Reshaping a helical minibinder against PatD

The target was the heterocyst frequency control protein PatD from Chroococcales, or possibly one domain of it: MLPSSYKEVYQNFLEALKSLQEAEKLSTEERITAFARVEHMFQNQLLTLTDEELDPNIVSRWLPIQTELHRMFKLLATDWLFLRSSRQVSTQKERLKLFCDRIEQMSKFCRILLEETD

The starting design was an 82-residue minibinder: SDREALRREFRKIENYTSENLAKFIREQFRARGLPEPTPEVVRTLVNAIEAYAGRDGPGNFTEAQEDRVVSMLLSFFASLKD

The predicted pose of the binder on its target:
């Protein structure tokens, strides 16, 4: 079972992801702000979580998911760069879908961690 | 051909360190006549190379990993012209 402090981090991150996922309804400025929040939480909260205080059984289940979330965040940042670099509406729509699909994938991993530890 | 040329340049990298990947990315921008990328863009693309390849840390890329990297970079550069 993950400690409550870990669960709080994943729950807060999941909420930030949900806000960003509504990106198709957000203005450009709102989208930038929402991504910055997700990035800030990832770098200052998720990346600070370690296995040092975790039961080995919990580590074996947690570490692969946490590692995949790290990889997915790098991909999300790439999706974000591609989206804001696109100059045509059709390309922007396609990039936005990829961006939102990535957010949903990360959200699923967060939910797994929150449910498995219950 | 652009794909084959990009793969050849990627294979010329002696060690796939973050520094060498960053150098490679700046060279690709220059070769395509694009403005010098910001440090943020370079860092994002270096991280993307590792993430899209599916490898963790420095090392050689398999052919499949190279294909994923090359496809990602071509898609990115194409989006700048749209």
């Amino acid at each position: 079972m993950l400690p409550s402090s870990y669960k709080e981090v994943y729950q807060n991150f999941l909420e930030a992801l949900k806000s960003l996922q509504e990106a198709e309804k957000l203005s450009t400025e709102e989208r930038i702000t929402a991504f910055a929040r997700v990035e800030h939480m990832f770098q200052n909260q998720l990346l600070t979580l370690t296995d040092e205080e975790l039961d080995p059984n919990i580590v074996s289940r947690w570490l692969p998911i946490q590692t995949e979330l790290h990889r997915m965040f790098k991909l999300l940042a790439t999706d974000w760069l591609f989206l804001r670099s696109s100059r045509q509406v059709s390309t922007q729509k396609e990039r936005l879908k990829l961006f939102c699909d990535r957010i949903e994938q990360m959200s699923k991993f967060c939910r797994i961690l929150l449910e498995e530890t219950d | 051909s652009d794909r084959e040329a990009l793969r050849r340049e990627f294979r010329k990298i002696e060690n796939y360190t973050s520094e060498n990947l960053a150098k490679f990315i700046r060279e690709q921008f220059r070769a395509r006549g694009l403005p010098e990328p910001t440090p943020e863009v370079v860092r994002t693309l270096v991280n993307a190379i590792e993430a899209y390849a599916g490898r963790d840390g420095p090392g050689n890329f398999t052919e499949a990993q190279e294909d994923r990297v090359v496809s990602m970079l071509l898609s990115f550069f194409a989006s700048l012209k749209d």

The site was a mostly helical stretch of PatD from Arg71 to Arg95, with a loop at Ser86 to Gln88. PatD's hydrophobic Leu75, Leu81 and Phe82 lay among the positively charged Arg71, Lys74, Arg84 and Arg95, and the binder met them with its third and fourth helices. All structures and outcomes here were computed, and none was confirmed by experiment. Each mutant was built on and compared with the parent, meaning the best design up to that point.

1. With p.Ala51Thr in the binder's third helix, predicted affinity held about level. Alanine had touched PatD's Lys74 and Leu75 and hydrogen-bonded to the backbone at Arg71. Threonine kept only Leu75, which the binder's Tyr52 stopped touching. Those contacts apparently mattered little, and the parent stayed.

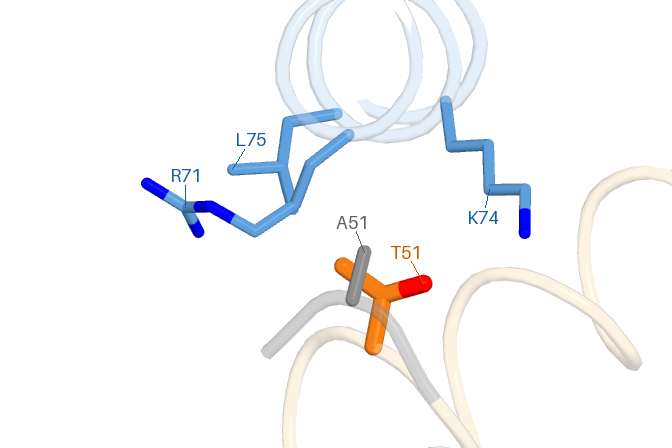
The replacement p.Ala51Thr beside PatD's Arg71, Lys74 and Leu75, with the old side chain gray, the new one orange and target residues blue. In every panel, a dashed line is a polar contact in that particular model; the discussion ignores those that don't recur across predictions.

2. Next to the parent, the p.Met72Gln mutant was predicted to bind worse. Methionine, in the fourth helix, had rested against PatD's Phe82, and the mutant could not be placed on the target with confidence. A polar amide was probably a poor partner for that aromatic ring. Met72 stayed.

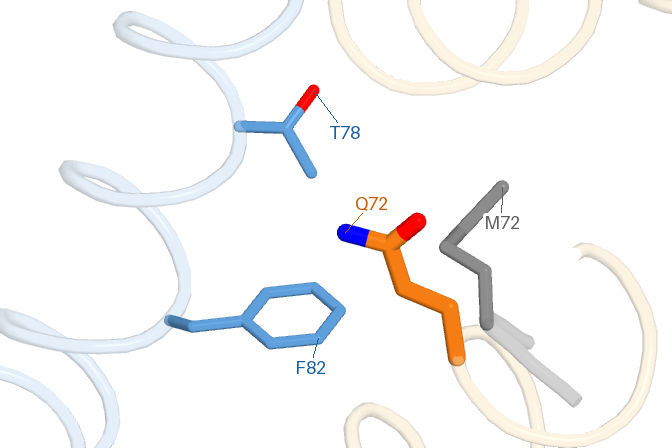
The replacement p.Met72Gln near PatD's Thr78 and Phe82.

3. Together, p.Glu40Met, p.Tyr52Arg and p.Asp82Asn left predicted binding far weaker, with no reliable pose. In the parent, these positions had supplied a salt bridge to PatD's Arg84 and packing against its Leu75 and Gln88, respectively. Removing two acids and adding an arginine may have suited this positive surface badly. The set was dropped.

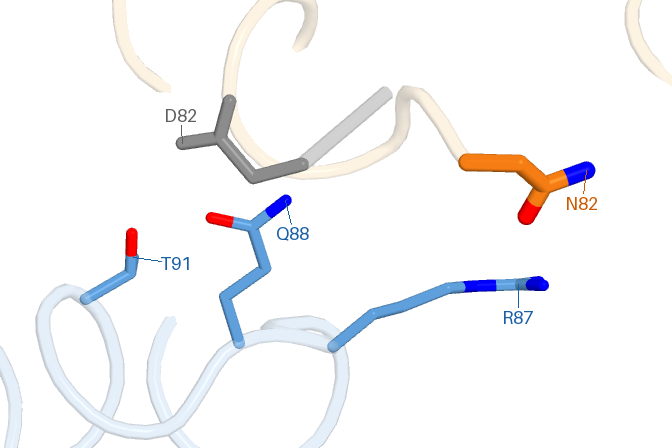
The replacement p.Asp82Asn, overlaid on the parent's pose, near PatD's Arg87, Gln88 and Thr91.

4. The modelled interface after p.Phe76Met was plausibly as stable as before. Methionine covered PatD's Leu81 and Phe82 as phenylalanine had, though the binder's Asp82 lost touch with Gln88. A flexible hydrophobic side chain seemed an adequate stand-in for the ring here, but without a gain it was not kept.

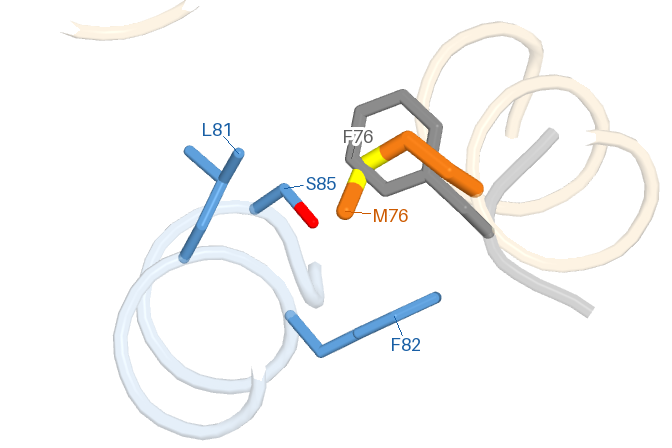
The replacement p.Phe76Met beside PatD's Leu81, Phe82 and Ser85.

5. The pair p.Leu45Val and p.Leu80Phe was predicted to be detrimental to binding, and gave no dependable pose. The binder's Leu45 had packed against PatD's Leu81, while its Leu80 only grazed Ser85 and Arg87. Valine may have been too short, or phenylalanine too bulky. Both leucines stayed.

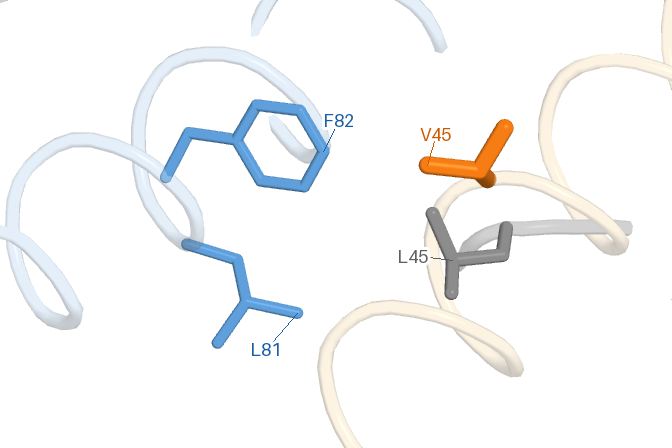
The replacement p.Leu45Val beside PatD's Leu81 and Phe82.

6. The mutant with p.Ala51Tyr and p.Ser79Ile was predicted to bind far more tightly than the parent. Serine had hardly reached PatD, whereas isoleucine packed against its Phe82, Ser85 and Arg95, plausibly filling an underused space. Tyrosine lay against the target's Arg71 and Leu75, giving up alanine's backbone hydrogen bond and Lys74 contact. The binder's Phe76 also gained Ser85, while its Tyr52 lost Leu75. This mutant became the parent, though it alone could not apportion the credit.

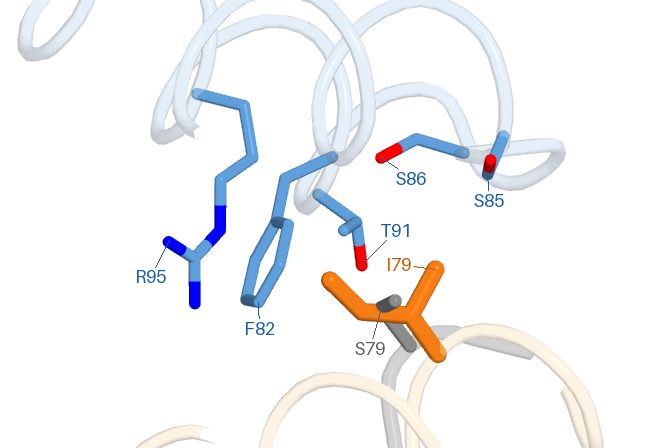
The replacement p.Ser79Ile among PatD's Phe82, Ser85, Ser86, Thr91 and Arg95.

7. When p.Glu40Lys, p.Ala48Pro and p.Phe76Met went in, predicted affinity fell steeply and no trustworthy pose remained. Lysine put a positive charge where glutamate had paired with PatD's Arg84, and proline risked distorting the helix where alanine had touched Thr78. Both were likelier culprits than the methionine, tolerated earlier on its own. None was kept.

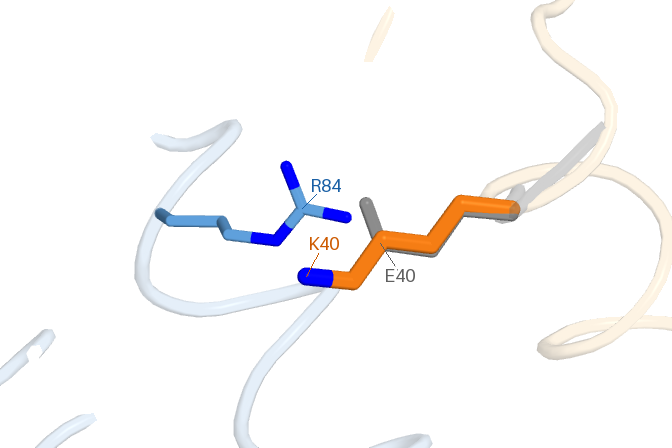
The replacement p.Glu40Lys, overlaid on the parent's pose, near PatD's Arg84.

8. Against the parent, the mutant carrying p.Glu40Leu, p.Phe76Tyr and p.Leu80Glu was expected to bind far worse, and its placement was uncertain. Leucine could not form the salt bridge to PatD's Arg84, tyrosine added a hydroxyl to the patch around Leu81 and Phe82, and glutamate replaced a leucine that had brushed Ser85. Any could have contributed, and all were discarded.

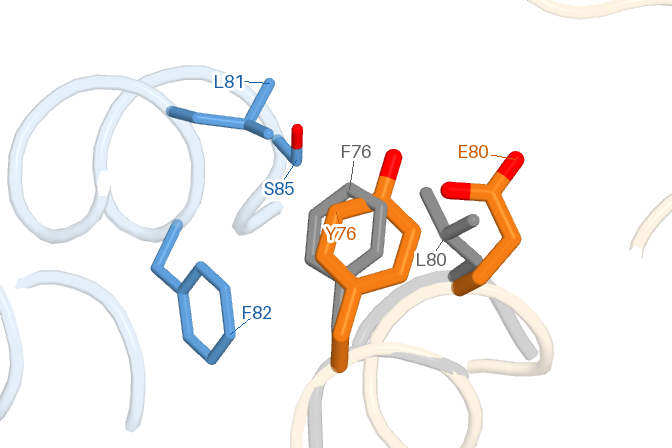
The replacements p.Phe76Tyr and p.Leu80Glu, overlaid on the parent's pose, near PatD's Leu81, Phe82 and Ser85.

9. The combination of p.Glu19Ala, p.Val70Ala and p.Ser75Asp improved predicted engagement with the target. Binder positions 19 and 70 made no steady contact with PatD before or after. At position 75, serine's hydrogen bond to PatD's Arg95 became a salt bridge from aspartate. That charge pairing was the most visible explanation, although the alanines could have acted indirectly. All three entered the new parent.

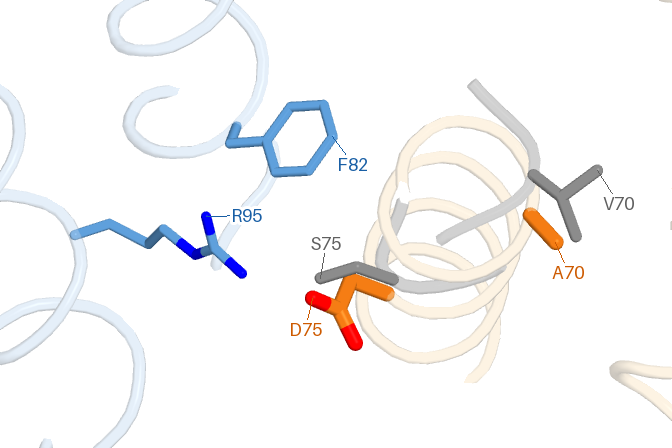
The replacements p.Ser75Asp and p.Val70Ala, with PatD's Phe82 and Arg95.

10. After p.Glu40Asp, p.Arg55Met and p.Asp82Leu, the modelled interface looked far less stable. Yet aspartate still paired with PatD's Arg84, leucine still touched Gln88, and methionine removed a positive charge from beside Arg71. The binder's Asp75 did lose its salt bridge to Arg95, but the contacts otherwise explained little. The parent stayed.

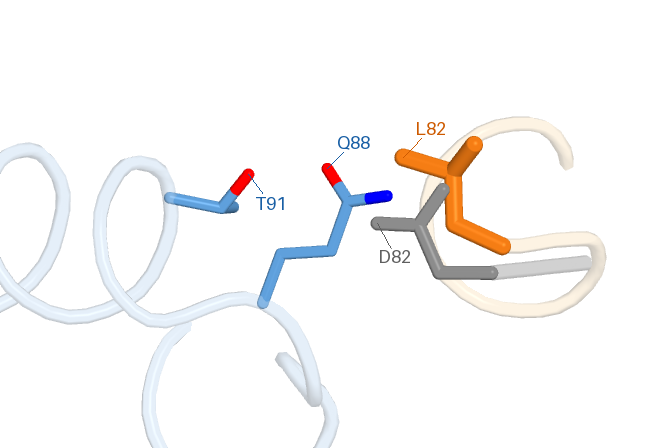
The replacement p.Asp82Leu near PatD's Gln88 and Thr91.

11. On its own, p.Leu45Tyr was predicted to be very damaging to binding, leaving no credible pose. Leucine had sat against PatD's Leu81, where a larger ring with a polar tip probably did not fit. Alongside the earlier valine mutant, this suggested a space closely matched to leucine, which was retained.

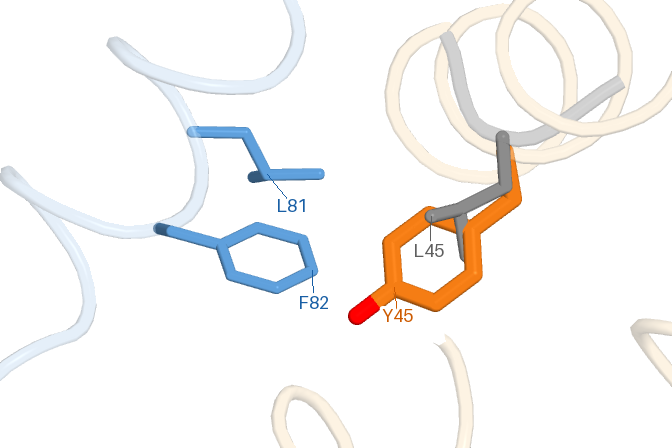
The replacement p.Leu45Tyr, overlaid on the parent's pose, beside PatD's Leu81 and Phe82.

12. With p.Val41Trp, p.Asn47Glu and p.Phe76Leu, the mutant was computed to bind far more weakly and could not be docked convincingly. The binder's Val41 and Phe76 had both contacted PatD's Leu81, and its Asn47 had touched Lys74. Reshaping the packing around Leu81 may have outweighed any attraction between glutamate and lysine. None was carried forward.

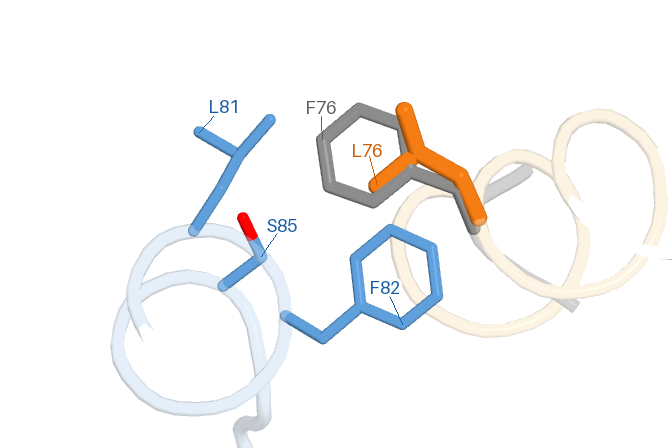
The replacement p.Phe76Leu beside PatD's Leu81, Phe82 and Ser85.

13. Introducing p.Thr44Ile, p.Leu45Ser and p.Met72Leu sharply lowered predicted affinity, and the pose was unresolved. Threonine had fitted against PatD's Ala77, Thr78 and Leu81, leucine against Leu81, and methionine against Phe82. Small, polar serine was a natural suspect for lost hydrophobic packing, but was not tested alone. The parent stood.

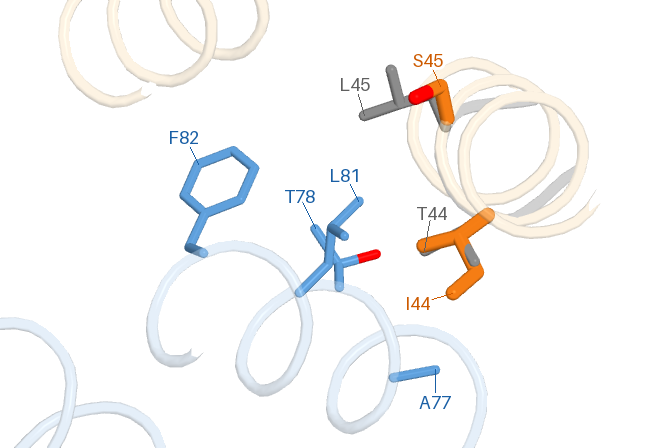
The replacements p.Thr44Ile and p.Leu45Ser near PatD's Ala77, Thr78, Leu81 and Phe82.

14. Relative to the parent, the mutant with p.Thr44Ala and p.Ile79Glu was predicted to bind far worse. Alanine kept PatD's Leu81 but exchanged packing on Ala77 and Thr78 for a backbone hydrogen bond. Glutamate hydrogen-bonded to the target's Thr91 and Arg87 backbone, but gave up Phe82 and Ser85. The binder's Leu45 gained Phe82, while its Asp75 lost Arg95 and its Asp82 lost Gln88. The new hydrogen bonds apparently could not repay those losses, and the pair was dropped.

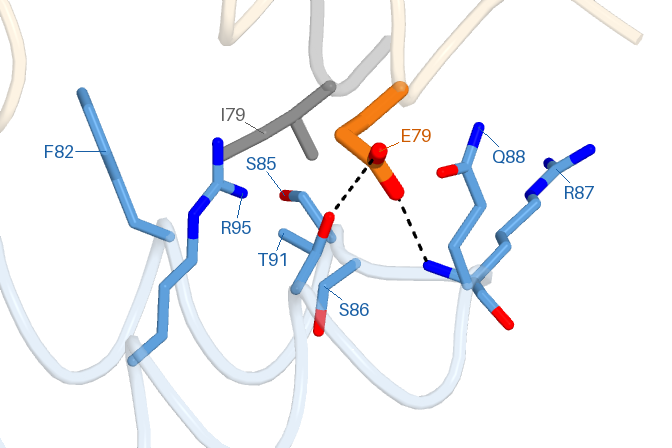
The replacement p.Ile79Glu among PatD's Phe82, Ser85, Arg87, Thr91 and Arg95.

15. The reversion p.Tyr51Ala improved predicted binding. Alanine gave up tyrosine's contact with PatD's Arg71, kept Leu75 and regained Lys74. The binder's Tyr52 returned to Leu75, and its Arg55 no longer sat close to the like-charged Arg71. Since tyrosine proved dispensable, the large gain in mutant 6 probably came from Ile79. This became the parent.

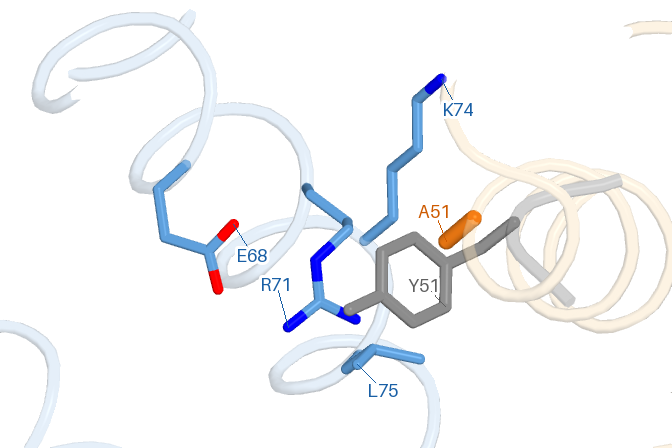
The replacement p.Tyr51Ala near PatD's Glu68, Arg71, Lys74 and Leu75.

16. With p.Thr44Gln, p.Asn47Tyr and p.Phe76Leu, the modelled interface appeared much less stable. Glutamine traded threonine's packing for a hydrogen bond to PatD's Arg84, tyrosine reached beyond Lys74 to Gln43, Phe73 and Ala77, and leucine lost Ser85. Salt bridges formed to the target's Glu39 and Lys74, but the binder's Asp75 and Ile79 both let go of Arg95. Gains along the third helix seemingly came at the fourth's expense, and the parent stayed.

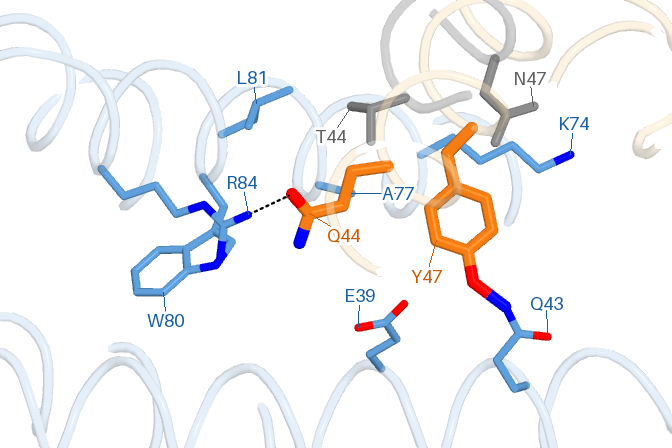
The replacements p.Thr44Gln and p.Asn47Tyr near PatD's Glu39, Gln43, Lys74, Ala77, Leu81 and Arg84.

17. The pair p.Thr44Lys and p.Phe76His was predicted to harm binding severely, and yielded no reliable pose. Both positions had packed against PatD's Leu81, so a long charged side chain and a polar ring were probably poor substitutes. Neither was kept.

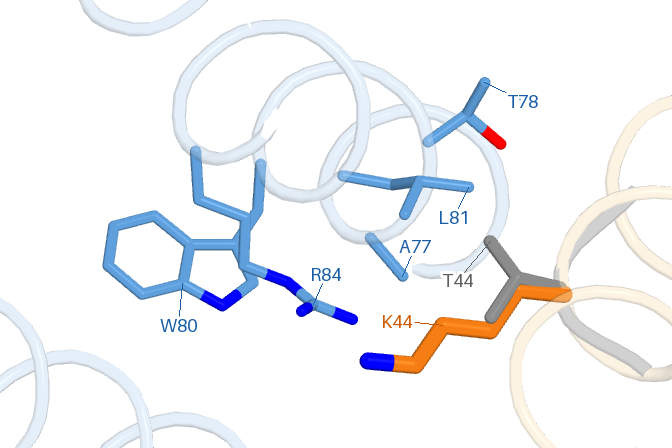
The replacement p.Thr44Lys, overlaid on the parent's pose, near PatD's Ala77, Thr78, Trp80, Leu81 and Arg84.

The best design overall was mutant 15, which carried p.Glu19Ala, p.Val70Ala, p.Ser75Asp and p.Ser79Ile. It had a confidently modelled interface and was predicted to bind far better than the start: SDREALRREFRKIENYTSANLAKFIREQFRARGLPEPTPEVVRTLVNAIEAYAGRDGPGNFTEAQEDRVASMLLDFFAILKD

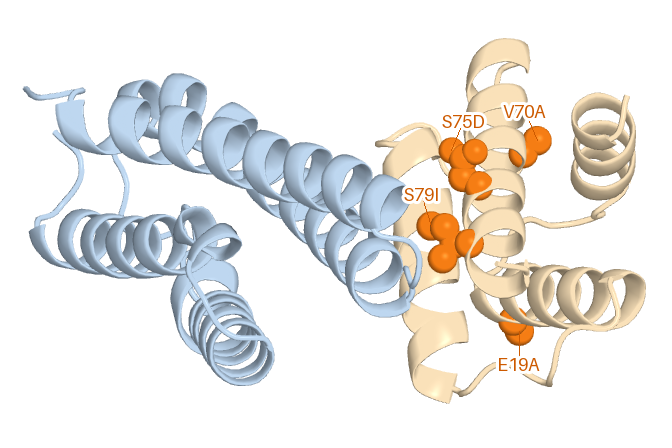
The final complex, with PatD pale blue, the binder pale orange and side chains that differ from the start as orange spheres.

Overall, the predictions favored a close hydrophobic fit around PatD's Leu81 and Phe82, supplied by the binder's Val41, Leu45, Met72, Phe76 and Ile79. Methionine could also serve at position 76 in the starting design. Along the third helix, they favored compact residues: Thr44 and Ala48 against the target's Thr78, and Ala51 against its Lys74 and Leu75. At the edges, they favored acids facing arginines, with the binder's Glu40 paired to Arg84 and its Asp75 to Arg95.

The predictions disfavored tyrosine at binder position 45 and glutamine at 72, both tested alone. With less certainty, because the replacements came in groups, they argued against changing Thr44, removing the acid at 40, or making 76 or 79 more polar. Extra hydrogen bonds did not rescue mutants that lost central packing and the salt bridge to PatD's Arg95.